# A helical minibinder against a Vibrio AAA family ATPase

The binder covers a surface formed by two helices and their adjoining loops on an AAA family ATPase from the Vibrio harveyi group. The middle is hydrophobic, with histidines and charged side chains around the rim. All structures and binding effects described here are computed, not measured.

The target, possibly a single domain of the protein: MINELQKLIEQNAITAIIGEPCTGKSWLLSHYSDKGVMIDNRYKAMESGSGEITLDQFLEAVNSEQKFVCLDESQLYKHHHIIELAKLILPQDKKLLIVSQFEESLPLKELIQACSEQNNAPISLLRLNSWSSESASPKSFEISSISLSF

The 69-residue starting binder: NLENLSKVEAIKILAEQIREAKAEGGDPREISRLTKQMMRLYFELIDDPDADEDDRRYAAIEIRRAFRN

Computed backbone of the complex, before any changes:
């Protein structure tokens, strides 16, 4: 299961991971913690009222030697921050994982445009539908590719 | 020197200085200082709702050139 999901994620420069709480989003991201810059501002948003991506987080993502940049709780971030981060890291041959509860919270059209400017590659959309406690893995998921229509 | 320039113009100059310093084997501390100054201006540019999208695009191109080895 995890090897199949990682192959699908790693074939495209951008993967959006969508699912309700407890469907396996954090489990999936945990497999990238040793090879990616992780941005999760949920506690900062709770404490300070702002969960926006900071200058220091941008610098870490751009300057890191690691090949993955992971945005957890992406509904917290401004769309233009997500878009501009993608524009900066994609030319570095890095991959962006964007995790959210809702597809509508993501600037997918603009992200597809950023991909097309680099390699004209599609975005992977991974939906996690349910979790299996018995196998400690997602029980049901769907994956598709999204690209610009001409 | 930079005080009368637009953010895009200042970013371009800083990116050029970073590239030149890297190519000459310059002081890593100075390169880090210039990089942080450049990225602060970029962050201000992308957060400005009135900023021209072409300016953001141009600044991103210059910044990418500064990060290439």
């Amino acid at each position: 299961m995890i090897n199949e999901l990682q192959k699908l994620i790693e074939q495209n420069a951008i993967t959006a991971i969508i699912g309700e709480p407890c469907t396996g989003k954090s489990w999936l991201l945990s497999h990238y913690s040793d090879k990616g810059v992780m941005i999760d501002n949920r506690y900062k948003a709770m404490e300070s009222g702002s969960g926006e991506i900071t200058l220091d987080q941008f610098l870490e993502a751009v300057n890191s030697e690691q090949k993955f940049v992971c945005l957890d709780e992406s509904q917290l971030y401004k769309h233009h921050h997500i878009i501009e981060l993608a524009k900066l890291i994609l030319p570095q041959d890095k991959k962006l994982l964007i995790v959210s509860q809702f597809e509508e919270s993501l600037p997918l059209k603009e992200l597809i445009q950023a991909c097309s400017e680099q390699n004209n590659a599609p975005i992977s959309l991974l939906r996690l539908n349910s979790w299996s406690s018995e196998s400690a893995s997602p029980k049901s998921f769907e994956i598709s590719s999204i690209s610009l229509s001409f | 020197n930079l005080e009368n320039l637009s953010k895009v113009e200042a970013i371009k100059i800083l990116a050029e200085q970073i590239r030149e310093a890297k190519a000459e084997g310059g002081d890593p501390r100075e390169i880090s200082r210039l990089t942080k100054q450049m990225m602060r201006l970029y962050f201000e540019l992308i957060d400005d709702p009135d900023a021209d999208e072409d300016d953001r695009r141009y600044a991103a191109i210059e910044i990418r050139r500064a990060f290439r080895n």

One target helix presents L55, F58, L59 and V62, and the other H80, H81, E84, K87 and L88. The binder's second helix lays M39, Y42, F43 and I46 across them, while its D47 hydrogen-bonds to the histidines. Its third helix adds I63, R64 and F67. Each variant is compared with the baseline, the best design so far.

## The hydrophobic patch and its rim

M39F, in the binder's second helix, is predicted to bind more tightly. The methionine rests on target L59, whereas the ring also reaches L55, F58 and V62, probably filling the hydrophobic patch more completely. Binder F67 also picks up target N63. The substitution is kept.

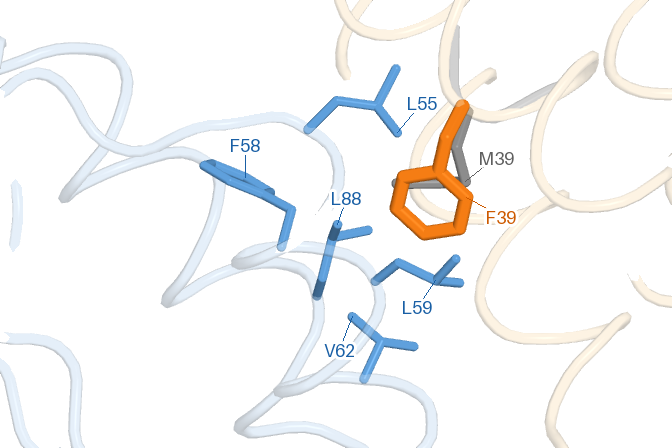
M39F with target L55, F58, L59, V62 and L88; the old side chain is gray, the new one orange and the target's residues blue. Here and below, any dashes link polar atoms that lie close in one sampled model; only those that persist from model to model count as bonds in the text.

R64V, in the third helix, ranks higher and joins the baseline. Valine gives up a hydrogen bond to the backbone of target K87 but stays against L88 and P91, and binder K36 gains a salt bridge to target D56. A compact nonpolar group seems sufficient beside this leucine and proline.

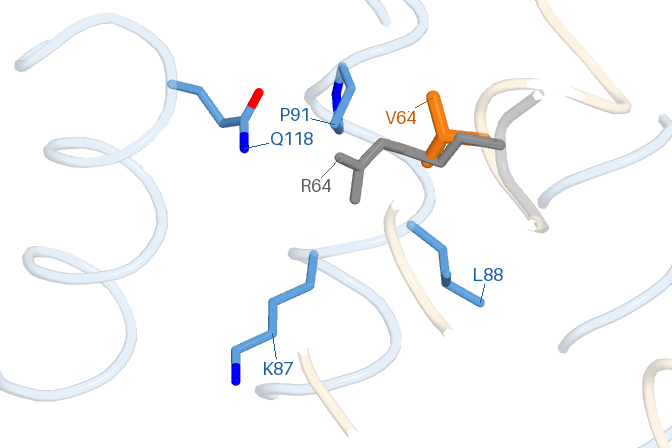
R64V with target K87, L88, P91 and Q118.

With F43W in the second helix and E53D in the third, predicted binding is greatly reduced. Tryptophan keeps the contacts with target T54, L55 and F58 and adds I53 and H81. The shorter aspartate leaves the like-charged target E84 but also loses a salt bridge to K87, and binder K36 loses its bridge too. Either a strained ring or the lost ion pairs could be responsible.

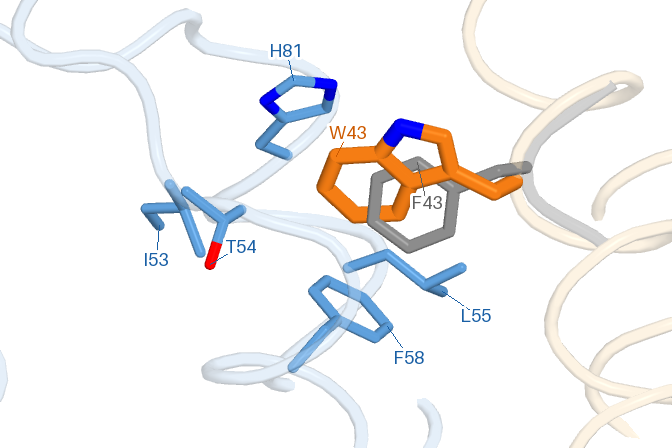
F43W with target I53, T54, L55, F58 and H81.

The variant combining F39I and I63E ranks far lower, and its position on the target is uncertain. In the baseline, binder F39 spans the hydrophobic patch and I63 leans on target L88. Removing the ring and putting a carboxylate beside a leucine are both plausible costs.

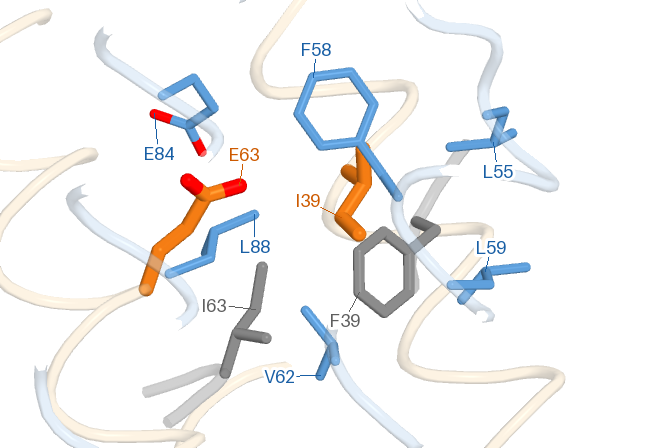
F39I and I63E with target L55, F58, L59, V62, E84 and L88.

R56K and F67L, both in the third helix, improve predicted binding and are carried forward. Lysine, like the arginine, only grazes target E84, while leucine holds V62 and lets go of N63. Binder F43 and I46 gain target H81, although binder T35 and F39 lose some leucine contacts. The binder may be settling differently, but neither substitution can be credited alone.

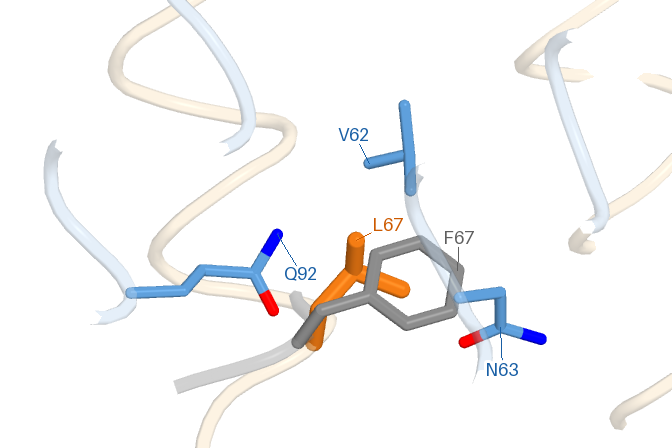
F67L with target V62, N63 and Q92.

## The outer positions and the aromatic center

E24A, in the binder's first helix, leaves predicted binding essentially unchanged. Neither side chain makes a lasting contact with the target, so the charge appears dispensable. The baseline retains glutamate.

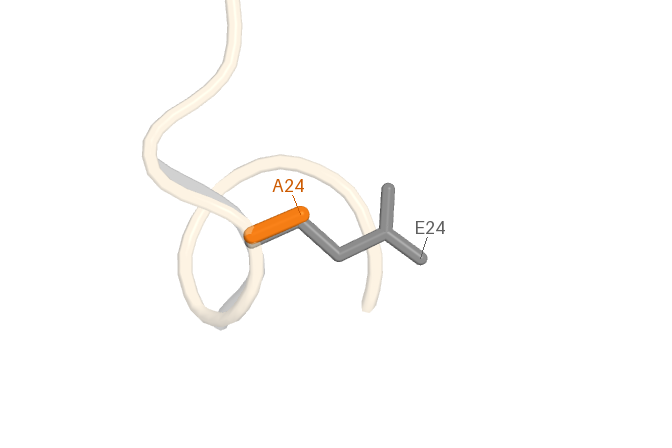
E24A, with no target residue near enough to draw.

K56Y is predicted to bind more weakly. Tyrosine lies against target E84, which the lysine only brushes, and binder E53 trades its proximity to E84 for a salt bridge with K87. These changes look favorable and do not explain the result, though a positive charge may suit the neighborhood of E84 better than a ring.

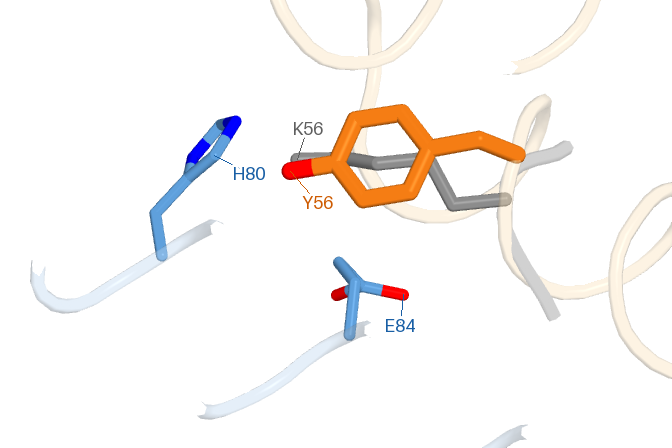
K56Y with target H80 and E84.

F39Y ranks far lower, with no reliable placement of the binder. The phenylalanine sits against target F58, L59 and V62, and tyrosine adds only a hydroxyl. Presumably this nonpolar site offers that group too little room or no hydrogen-bond partner.

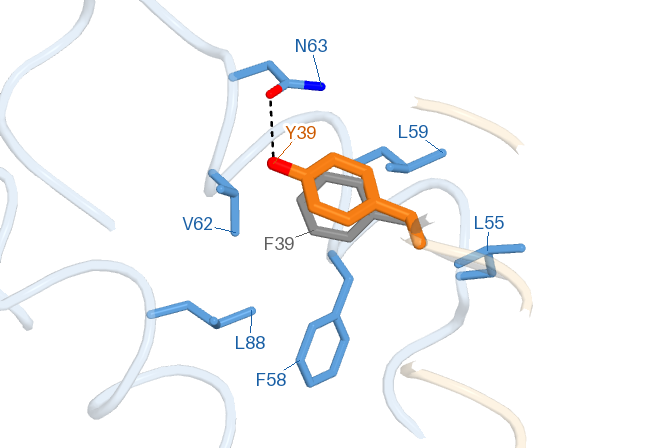
F39Y with target L55, F58, L59, V62, N63 and L88.

Pairing S6E in the first helix with A51V in a loop improves predicted binding, and both enter the baseline. Neither position has a persistent target contact before or after. Elsewhere, binder E53 forms a salt bridge with target K87, and binder K56 closes on target E84 to form another. An indirect effect on the third helix is possible, but its source is unresolved.

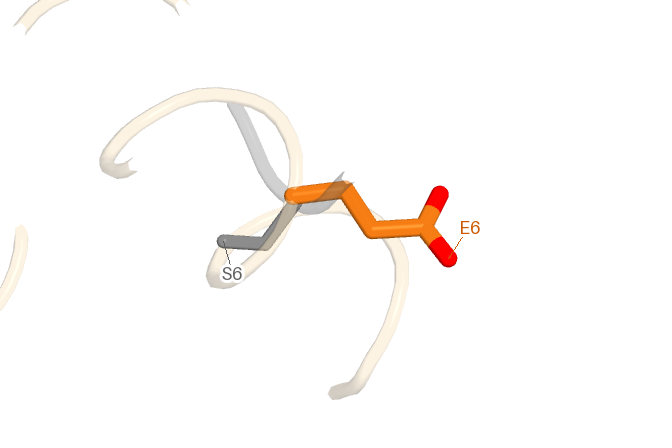
S6E, with no target residue near enough to draw.

The variant with F39L and F43M is predicted to bind much more weakly. Leucine keeps target L59 but loses F58 and V62, and methionine keeps F58 and H81 but loses T54 and L55. Binder Y42 and I46 also come away from F58. New contacts from binder T35 and K36 apparently cannot replace the broad coverage of the rings.

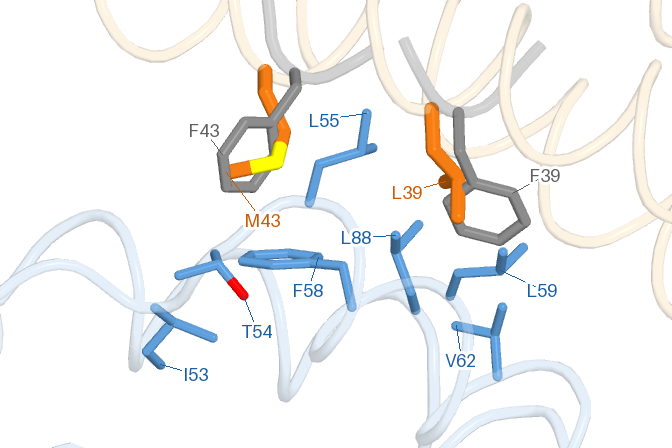
F39L and F43M with target T54, L55, F58, L59 and V62 among the residues drawn.

## The histidine end

Y42K with D47R, both in the second helix, ranks far lower and yields no dependable bound arrangement. In the baseline, binder Y42 touches target F58 and L88 and hydrogen-bonds to E84, while binder D47 bonds to H80 and H81. Lysine could pair with E84 but lacks the ring, and arginine cannot accept hydrogen bonds as aspartate does. Either loss might matter.

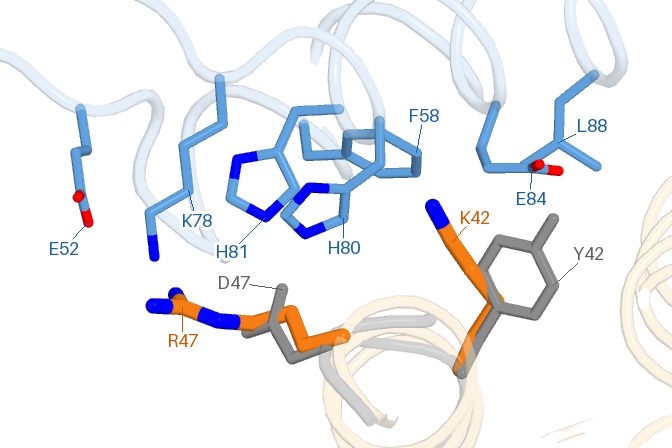
Y42K and D47R laid onto the earlier design's pose, near target F58, H80, H81, E84 and L88.

I46Q sharply reduces predicted binding and leaves the complex ill defined. This second-helix isoleucine nestles among target F58, H80, H81 and E84. Although several of those neighbors are polar, the site seems to favor a hydrocarbon against its rings over an amide that must shed water.

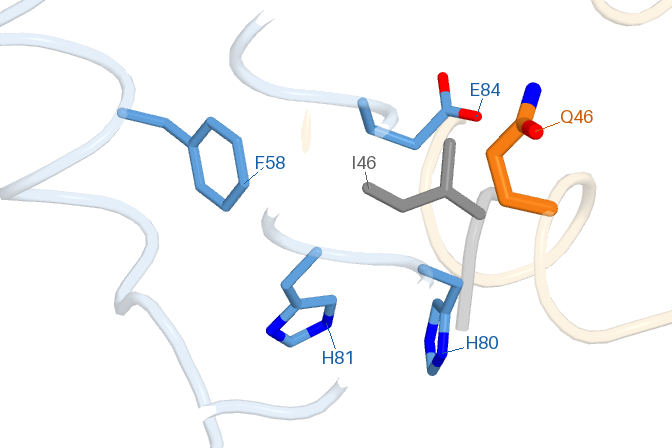
I46Q with target F58, H80, H81 and E84.

I46V ranks far below the baseline, again without a trustworthy placement. Valine is still nonpolar and branched, only one carbon smaller. Hydrophobicity alone therefore appears insufficient, and isoleucine's reach toward target F58 and the histidines probably matters.

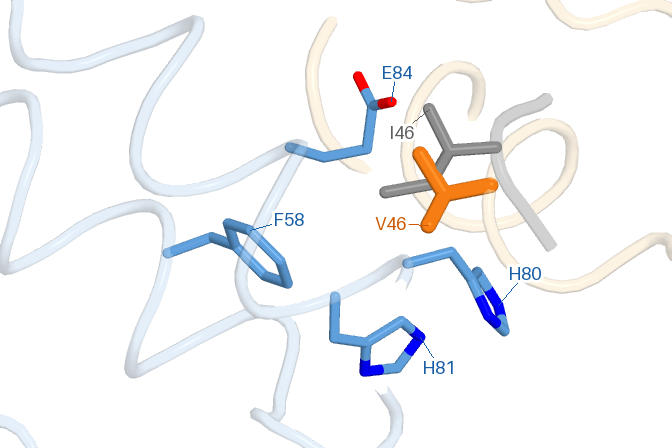
I46V with target F58, H80, H81 and E84.

## The flanks and the central helix

R40Y in the second helix and A60L in the third together reduce predicted binding greatly. Tyrosine only skims target L55, where arginine lay against it, and leucine presses on K87 and L88, where alanine hardly reached L88. Binder F39 gains contacts, but Y42 loses target F58 and L88, and K36 loses its salt bridge. The leucine may crowd Y42, though its effect is not isolated.

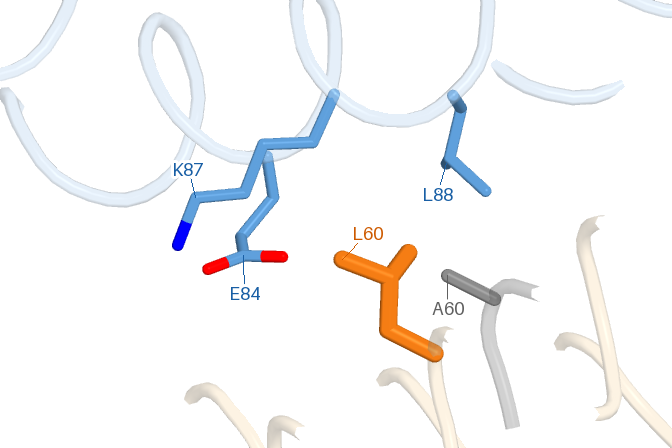
A60L with target E84, K87 and L88.

Combining I46V with L67M ranks far lower, and the binding mode is unresolved. Binder L67 touches target V62, N63 and Q92 in the current baseline. Shortening I46 is already very costly by itself, so we learn only that methionine does not rescue it.

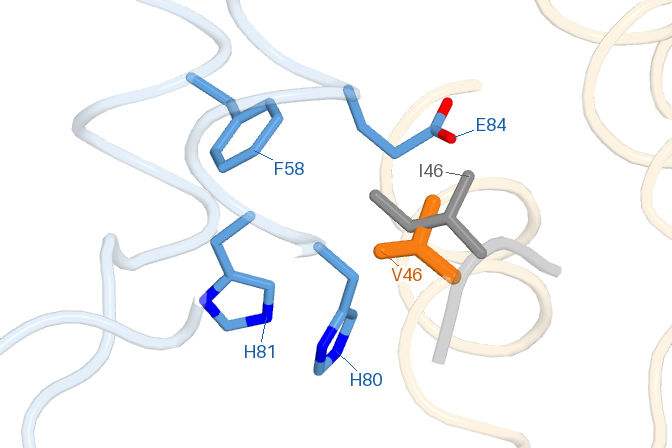
I46V among target F58, H80, H81 and E84.

Predicted binding is much reduced by A60G with R68Y, and no convincing complex emerges. Binder R68, in the terminal loop, hydrogen-bonds to the backbone of target P91, which tyrosine may be unable to reproduce. Glycine could also loosen the third helix beside target L88.

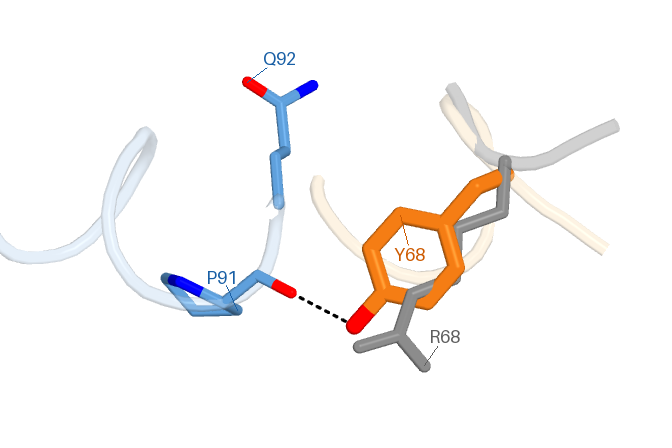
R68Y with target P91 and Q92.

The I46V and D47E variant ranks far lower and cannot be placed reliably. Glutamate preserves the charge but may overshoot the hydrogen bonds to target H80 and H81. Since I46V alone could account for the drop, D47E cannot be judged separately.

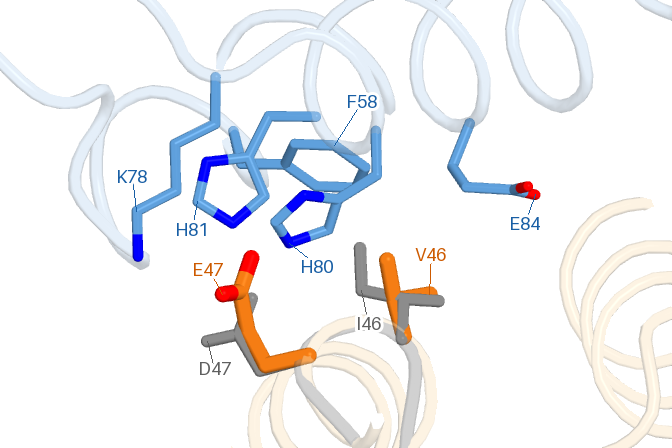
I46V and D47E laid onto the earlier design's pose, with target F58, K78, H80, H81 and E84.

F39L together with K56I is predicted to bind more weakly. Leucine holds target L59 and V62 but misses F58, and isoleucine cannot keep the salt bridge to E84. Binder K36 also leaves target D56 and L59. Lost packing and lost charge pairing may both contribute, despite a new backbone hydrogen bond from binder I46 to target H80.

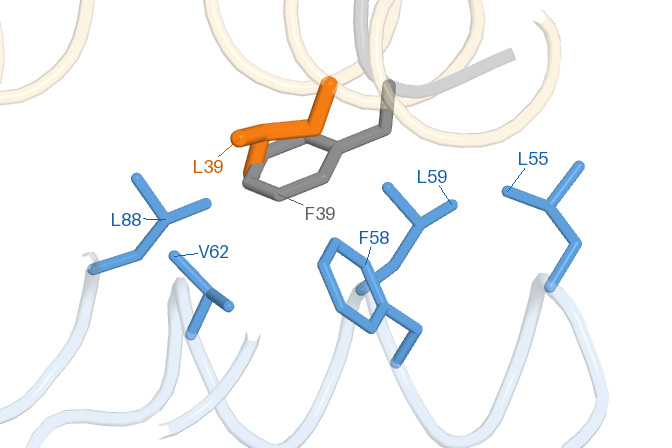
F39L with target L55, F58, L59, V62 and L88.

K36R, in the second helix, ranks about level with the baseline, which keeps lysine. Both side chains form a salt bridge with target D56 and lie along L59, so either long, positive residue appears to serve.

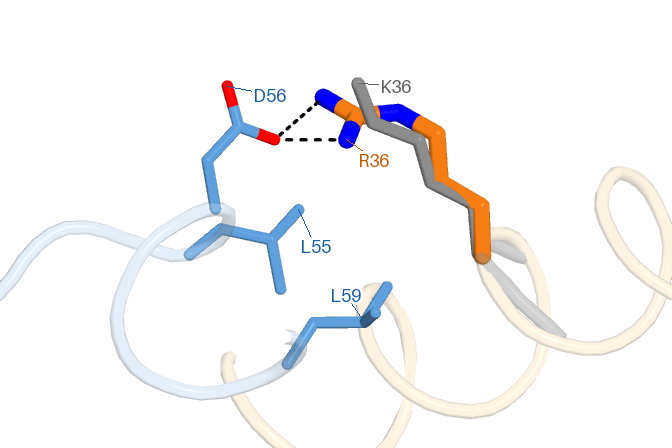
K36R with target L55, D56 and L59.

## The interface as a whole

The best design carries S6E, M39F, A51V, R56K, R64V and F67L. It ranks far higher than the start, and its interface is predicted with confidence.

Its sequence: NLENLEKVEAIKILAEQIREAKAEGGDPREISRLTKQMFRLYFELIDDPDVDEDDKRYAAIEIVRALRN

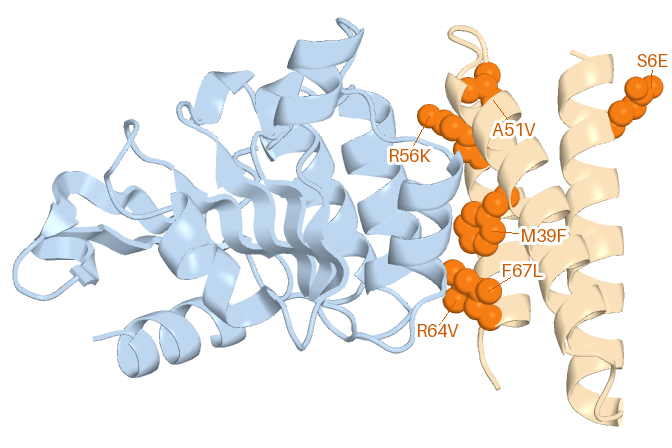
The final complex, with the target pale blue, the binder pale orange and side chains that differ from the start as orange spheres.

The predictions favor a closely fitted nonpolar core on the binder's second helix. The clearest evidence is for phenylalanine at 39, against target F58, L59 and V62, and isoleucine at 46, between F58 and the histidines. The binder's aromatic Y42 and F43 and hydrogen-bonding D47 complete this face, though they are varied only in paired substitutions.

On the third helix, the predictions favor aliphatic side chains: valine at 64 against target L88 and P91 and, less certainly, I63 and L67. Around the rim, the best design pairs binder K36, E53 and K56 with target D56, K87 and E84 respectively, and arginine does about as well at 36.

The predictions argue against adding a hydroxyl at 39, shortening 46 or making it polar, and putting tyrosine at 56. They also caution against bulk for its own sake, since the variants with larger residues at 43 or 60 gain local contacts yet rank far lower, albeit each alongside another substitution.